User: The target is the putative 4-hydroxy-4-methyl-2-oxoglutarate aldolase of Pseudomonas fluorescens.

Target sequence: MNHYLTPDLCDAYPELVQVLEPMFSNFGGRDSFGGEIVTIKCFEDNSLVKEQAELKGNGKVLVVDGGGSLRCALLGDMIAEKAAKNGWEGLVIYGCIRDVDVIAQTDLGVQALASHPKKTEKRGLGDLNVPVTFAGVTFHPGQYIYADNNGVIISPSPLKMPE

Starting antibody Fv, numbered sequentially along each chain: VH: QVQLVQSGAEVKKPGSSVKVSCKASGGTSSRVDAHWVRQAPGQGLEYLGYIYLRNGSTNYNEKFKGRVTITADKSTSTAYMELSSLRSEDTAVYYCARDSDYFFYGGMHYWGQGTMVTVSS VL: DVVMTQSPLSLPVTLGQPASISCRSSQSLSLYPGNTELYWFQQRPGQSPRRLIYKASNRDSGVPDRFSGSGSGTDFTLKISRVEAEDVGVYYCMQGLFVLDTFGQGTKLEIK

The two are predicted to dock like this:
Amino acid sequence: MNHYLTPDLCDAYPELVQVLEPMFSNFGGRDSFGGEIVTIKCFEDNSLVKEQAELKGNGKVLVVDGGGSLRCALLGDMIAEKAAKNGWEGLVIYGCIRDVDVIAQTDLGVQALASHPKKTEKRGLGDLNVPVTFAGVTFHPGQYIYADNNGVIISPSPLKMPE
Amino acid sequence: QVQLVQSGAEVKKPGSSVKVSCKASGGTSSRVDAHWVRQAPGQGLEYLGYIYLRNGSTNYNEKFKGRVTITADKSTSTAYMELSSLRSEDTAVYYCARDSDYFFYGGMHYWGQGTMVTVSS
Amino acid sequence: DVVMTQSPLSLPVTLGQPASISCRSSQSLSLYPGNTELYWFQQRPGQSPRRLIYKASNRDSGVPDRFSGSGSGTDFTLKISRVEAEDVGVYYCMQGLFVLDTFGQGTKLEIK
Repeated sequence: MNHYLTPDLCDAYPELVQVLEPMFSNFGGRDSFGGEIVTIKCFEDNSLVKEQAELKGNGKVLVVDGGGSLRCALLGDMIAEKAAKNGWEGLVIYGCIRDVDVIAQTDLGVQALASHPKKTEKRGLGDLNVPVTFAGVTFHPGQYIYADNNGVIISPSPLKMPE
Repeated sequence: QVQLVQSGAEVKKPGSSVKVSCKASGGTSSRVDAHWVRQAPGQGLEYLGYIYLRNGSTNYNEKFKGRVTITADKSTSTAYMELSSLRSEDTAVYYCARDSDYFFYGGMHYWGQGTMVTVSS
Repeated sequence: DVVMTQSPLSLPVTLGQPASISCRSSQSLSLYPGNTELYWFQQRPGQSPRRLIYKASNRDSGVPDRFSGSGSGTDFTLKISRVEAEDVGVYYCMQGLFVLDTFGQGTKLEIK
């Protein structure tokens, strides 16, 4: 059983929790994860995803607004393995990923729209730690995100599992 | 709260290895890094590396890569640092340190008492 | 590698007077506004390091309020408003943003 149960958190904290529209699939080896939000806004360029994965994760979750593009993958096995090694709890990607068989065995939470076999180019574009909006919610750096097989929620403050 | 207790002082010959232990008590979380830092006599603090206790992932200072191995035993709440191919310049006090259980409160909150390792012929 | 540079390296201070220690990082340590991965440690003679300040400006529990941290980005300061005899020791800054933590060289505070 995983660390977080999003239905229980929703029941316990109905006034704090916002629920993402149900458009993500769980691809990672961790089917339950959560932590402090840091954000990337990018479009078909995973340069900043790579750079952030190389930093110490410190129990953070990387929220990537990829514009919802279904034309290329923002995450592959090498970046995912780096993120896991560096202590990231997971990623939530408004966009696609690849290498899904390897990512499924990586000790990392990964939720994304779909898989796509083609990688992005790396042009160094995008914005770090700005507010991003997708799936019916706006994400601010320093807020908290929790995900499991039921869905994804955010909160302005850290939540404690009931009981 | 969390207390870190290290193994005792060691005297070693050049070319040998040393393994220092660091046992944690009073803590709860495996979602933290366990760090190793050393201090040669009269010198500053020098970072060796860490192990992420949840999954056993390690990262080492490049200066010590190939000679340092950091491990952990969750069942005994003990982290270990092994330094091989010892040289006289490895004479130092070796400290373990551990992050706060709550990630908000940041890194290296708890420190062990230090272990003196002397390398002499 | 991230280089942490402290100034001064030796700081003789008269009891009861203020002290100020600077730390500069070769790269920005700000994650986002209000969250900076900079830490200050005190090492009294013969003792293990003790953390004083976390995330640039927050005092740990039990640290006297005469200690304060400030700064953001690349430039940071530890201040002691009135130095007491028990403050003798070496002070280190450390960055925790990048994978491998790095320390400054240390600043030795002595009573003159």

All structures and outcomes here are computed, not measured.

What happens with heavy aspartate 33 to glutamate plus light phenylalanine 98 to arginine?

Model: Predicted affinity falls, so the starting design remains the baseline. Heavy Asp33 grazes target Lys56, and light Phe98 rests against target Leu55. Neither replacement can be placed reliably. Putting a charge beside leucine may spoil a hydrophobic contact, but the two substitutions cannot be judged separately.

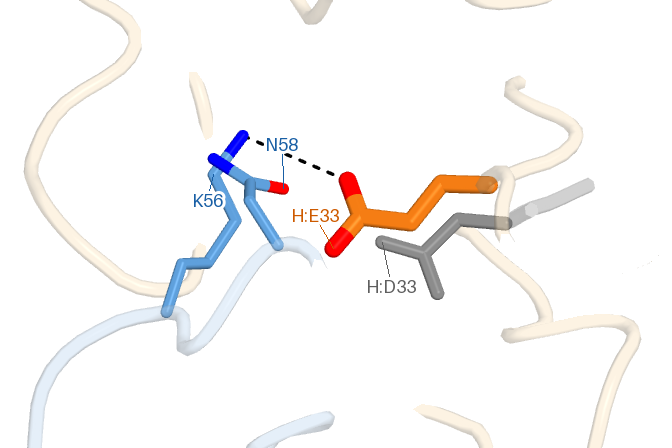
Heavy aspartate 33 to glutamate near target Lys56 and Asn58, with the old side chain gray, the new one orange and target residues blue. These views use one predicted model apiece and draw its polar contacts as dashes; only those that persist from model to model count as bonds in the text.

User: What about heavy asparagine 59 to glutamate?

Model: This is predicted to bind worse and is dropped. Heavy Asn59 lightly touches target Lys85 and Asn86. A nearby lysine might seem to invite an acid, but the glutamate's position is uncertain, leaving the cause unclear.

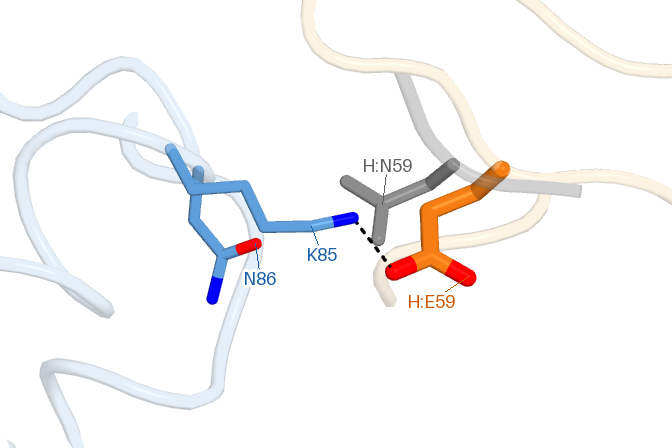
Heavy asparagine 59 to glutamate, with target Lys85 and Asn86.

User: And heavy tyrosine 50 to aspartate?

Model: Predicted affinity falls, and the tyrosine stays. Heavy Tyr50 also brushes target Lys85 and Asn86, while the aspartate has no dependable placement. A short, charged side chain may be unable to fill the ring's space.

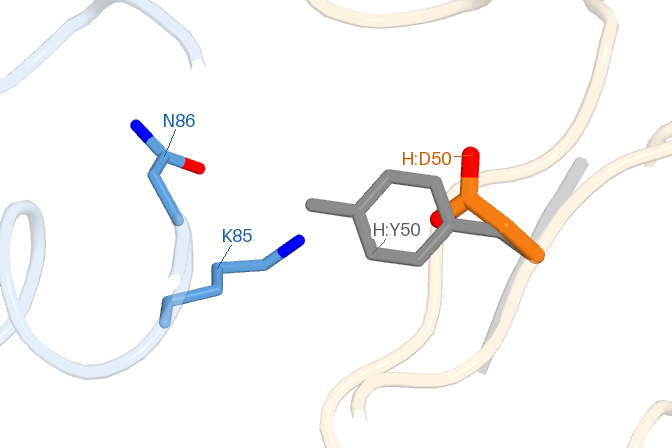
Heavy tyrosine 50 to aspartate, with target Lys85 and Asn86.

User: How does heavy arginine 31 to asparagine fare?

Model: Predicted affinity rises, making this the baseline. In CDR-H1, Arg31 forms a salt bridge with target Glu89, whereas Asn31 hydrogen-bonds to it. A compact amide may serve this spot at less cost than immobilizing a long, flexible arginine.

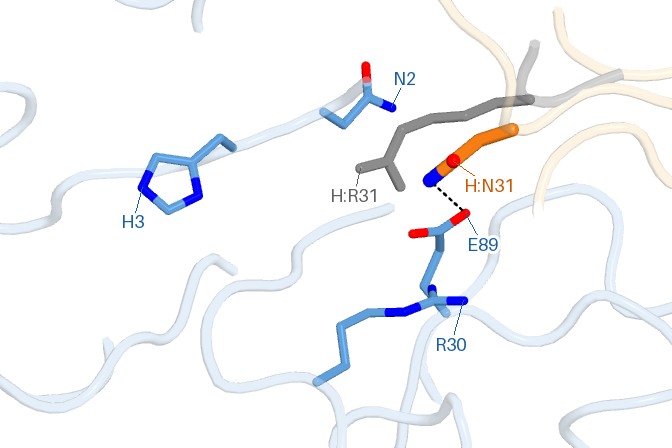
Heavy arginine 31 to asparagine, with target Asn2, His3, Arg30 and Glu89.

User: What does heavy phenylalanine 104 to tyrosine do?

Model: It leaves predicted affinity about the same and is not kept. Neither ring at this CDR-H3 position makes a lasting contact with the target. Elsewhere, heavy Asn31 settles against target Asn2, without evident benefit.

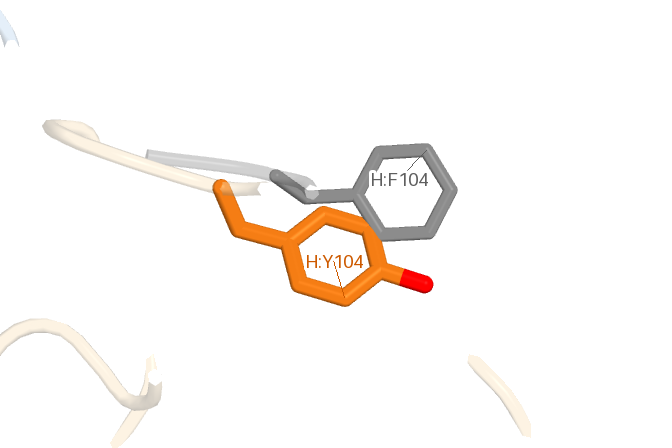
Heavy phenylalanine 104 to tyrosine, with no target residue near enough to draw.

User: And heavy threonine 58 to alanine?

Model: The design is predicted to bind worse, so the baseline holds. Thr58, in CDR-H2, hydrogen-bonds through its backbone to target Lys85. With alanine that bond disappears, as does one between the backbones of light Leu97 and target Lys56. Since alanine has the same backbone atoms, the threonine side chain may help by holding the strand in position.

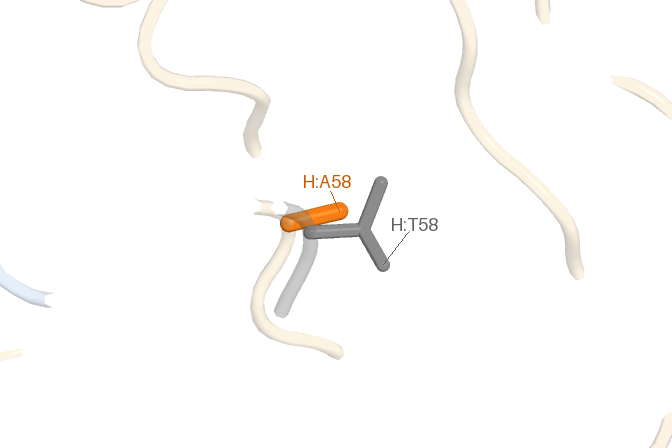
Heavy threonine 58 to alanine, with no target residue near enough to draw.

User: The next step pairs heavy arginine 54 to serine with heavy glycine 107 to glutamine. What follows?

Model: Predicted affinity rises sharply, and both substitutions enter the baseline. Before this step, heavy Arg54 forms a salt bridge with target Asp107 but presses against target Arg30, another positive charge. Ser54 instead hydrogen-bonds to target Arg30, through both backbone and side chain, and to target Glu89. In CDR-H3, where Gly107 has no stable contact, Gln107 adds a hydrogen bond to target Lys56.

The surroundings shift too. Heavy Asn31 trades its hydrogen bond to target Glu89 for one to the backbone of target Gly34, heavy Asp33 bonds to target Asn58, and heavy Tyr50 lies against target Lys56. Light Tyr32 loses contact with target Gly142, and light Asn35 its bond to target Glu36. Relieved repulsion and new hydrogen bonds are plausible causes, though neither substitution can be credited alone.

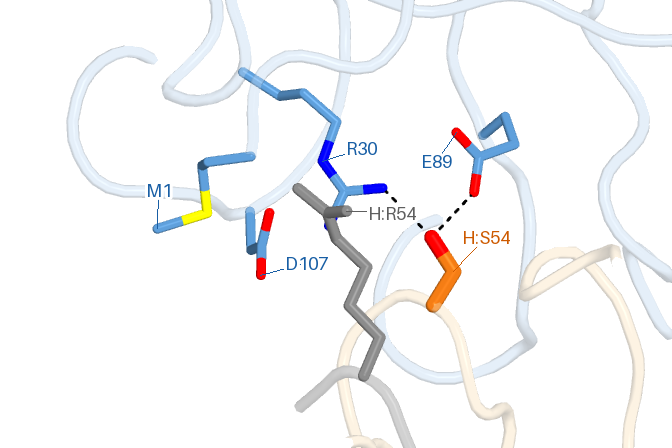
Heavy arginine 54 to serine, with target Met1, Arg30, Glu89 and Asp107.

User: What does heavy asparagine 59 to glutamate do on this baseline?

Model: Predicted affinity falls steeply, and the asparagine stays. Heavy Asn59 now sits against target Lys85 and hydrogen-bonds to its backbone, while glutamate cannot be located with confidence. An amide can donate a hydrogen bond and a carboxylate cannot, which may explain the loss.

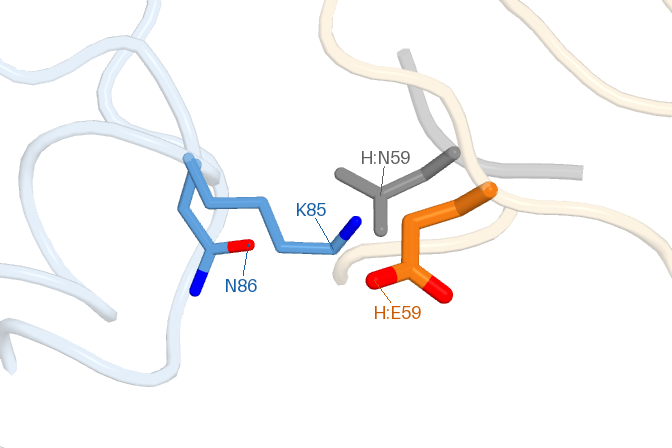
Heavy asparagine 59 to glutamate, with target Lys85 and Asn86.

User: And heavy phenylalanine 104 to tyrosine here?

Model: Predicted affinity hardly moves, so the baseline stands. Heavy Phe104 just reaches target Glu36, and tyrosine adds only a glancing contact with target Tyr144.

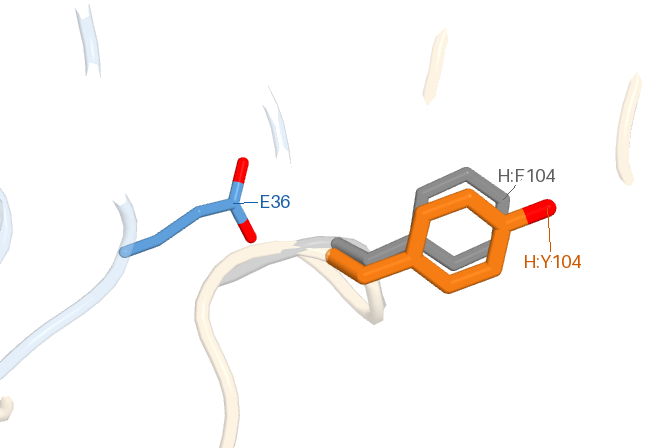
Heavy phenylalanine 104 to tyrosine, with target Glu36.

User: What about light phenylalanine 98 to tyrosine?

Model: It is predicted to bind about equally well and is not adopted. Either ring in CDR-L3 lies against target Leu55, suggesting that the hydroxyl adds little to this hydrophobic contact.

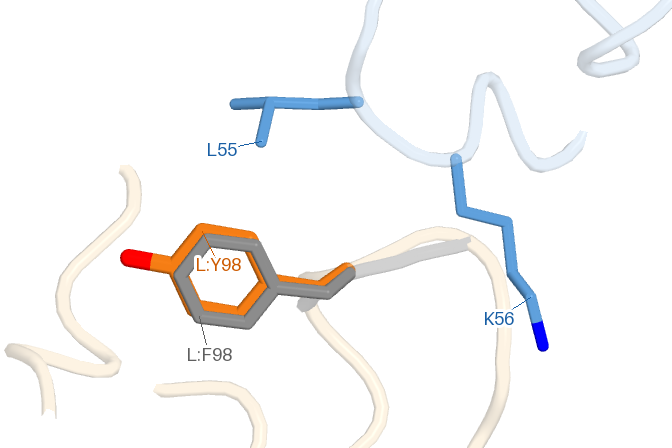
Light phenylalanine 98 to tyrosine, with target Leu55 and Lys56.

User: How does heavy aspartate 33 to serine fare?

Model: This design is predicted to bind better and becomes the baseline. Asp33, in CDR-H1, has a salt bridge with target Lys56 and a hydrogen bond to target Asn58, whereas Ser33 merely skims Asn58. Meanwhile heavy Ser57 gains a hydrogen bond to the backbone of target Lys85. The local contacts do not explain the gain. Possibly, stripping water from the aspartate costs more than its interactions repay.

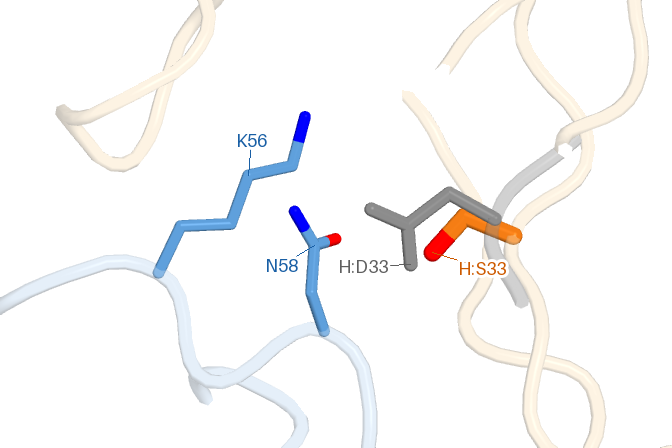
Heavy aspartate 33 to serine, with target Lys56 and Asn58.

User: And light glycine 96 to leucine?

Model: Predicted affinity falls a long way, so glycine is retained. Gly96, in CDR-L3, has faint contacts with target Lys56 and Asn58, and leucine keeps only the first. Its bulk may crowd neighboring residues or distort the loop, but the contacts alone do not account for so large a drop.

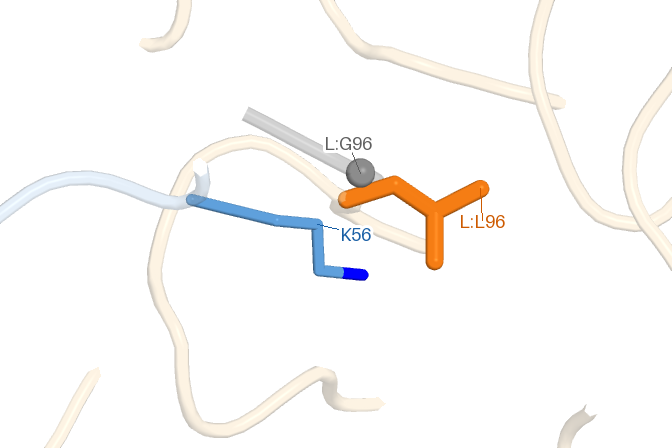
Light glycine 96 to leucine, with target Lys56.

User: With heavy Ser33 present, what does heavy phenylalanine 104 to tyrosine do?

Model: There is no appreciable change in predicted affinity, and phenylalanine stays. Both rings graze target Glu36, and tyrosine also brushes target Tyr144, probably too lightly to matter.

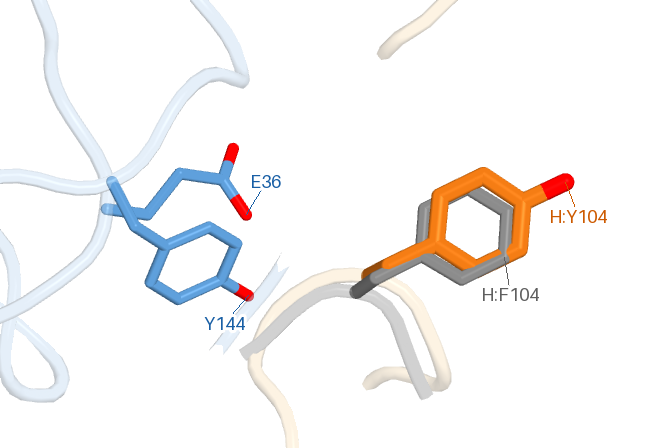
Heavy phenylalanine 104 to tyrosine, with target Glu36 and Tyr144.

User: And light phenylalanine 98 to tyrosine on this baseline?

Model: Predicted affinity stays about level, so the baseline is unchanged. Tyrosine simply reproduces phenylalanine's contact with target Leu55.

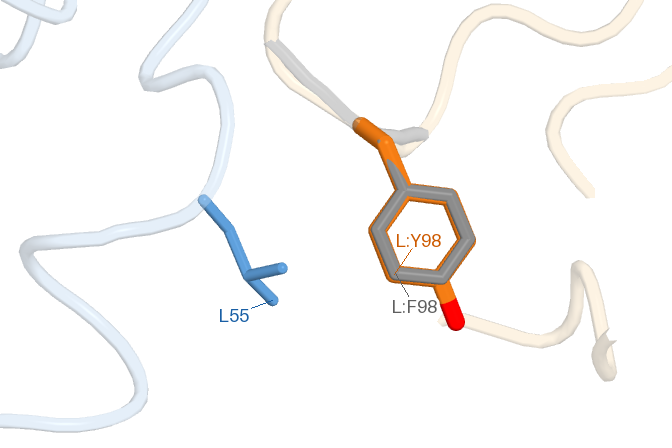
Light phenylalanine 98 to tyrosine, with target Leu55.

User: Which design is best overall?

Model: The current baseline, which is predicted to bind far better than the start and has a confidently modelled interface. It carries four heavy-chain substitutions: arginine 31 to asparagine, aspartate 33 to serine, arginine 54 to serine and glycine 107 to glutamine.

Its sequence: VH: QVQLVQSGAEVKKPGSSVKVSCKASGGTSSNVSAHWVRQAPGQGLEYLGYIYLSNGSTNYNEKFKGRVTITADKSTSTAYMELSSLRSEDTAVYYCARDSDYFFYGQMHYWGQGTMVTVSS VL: DVVMTQSPLSLPVTLGQPASISCRSSQSLSLYPGNTELYWFQQRPGQSPRRLIYKASNRDSGVPDRFSGSGSGTDFTLKISRVEAEDVGVYYCMQGLFVLDTFGQGTKLEIK

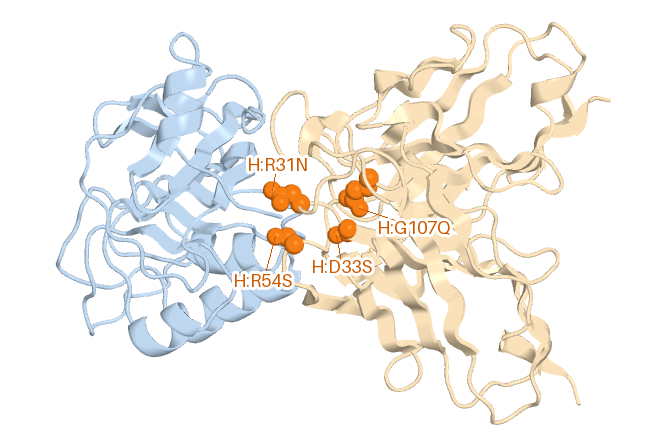
The final complex, with the target pale blue, the binder pale orange and side chains that differ from the start as orange spheres.

User: What does this target want from a binder?

Model: The predictions favor neutral, polar side chains at those four heavy positions. In the final model, Asn31 hydrogen-bonds to target Asn2, Tyr4 and Gly34, Ser54 to target Arg30 and Glu89, and Gln107 to target Lys56, with small Ser33 nearby. Heavy Asn55, Ser57, Thr58 and Asn59 hold target Ala84 and Lys85 through further hydrogen bonds. Heavy-chain aromatics supply packing: Tyr50 against target Lys56, Tyr52 against target Gly87 and Glu89, and Phe103 against target Asn58 and Lys60.

On the light chain, the predictions favor phenylalanine or tyrosine at 98, which joins Val99 over target Leu55. Light Leu31 and Tyr32 meet the patch around target Asn129, and light Asp101 keeps a salt bridge with target Lys56.

They disfavor acids at heavy 33, 50 and 59 despite the nearby target lysines, as well as alanine at heavy 58 and leucine at light 96. Arginine is less favored at heavy 31, and possibly at heavy 54 and light 98, where the evidence comes only from paired substitutions.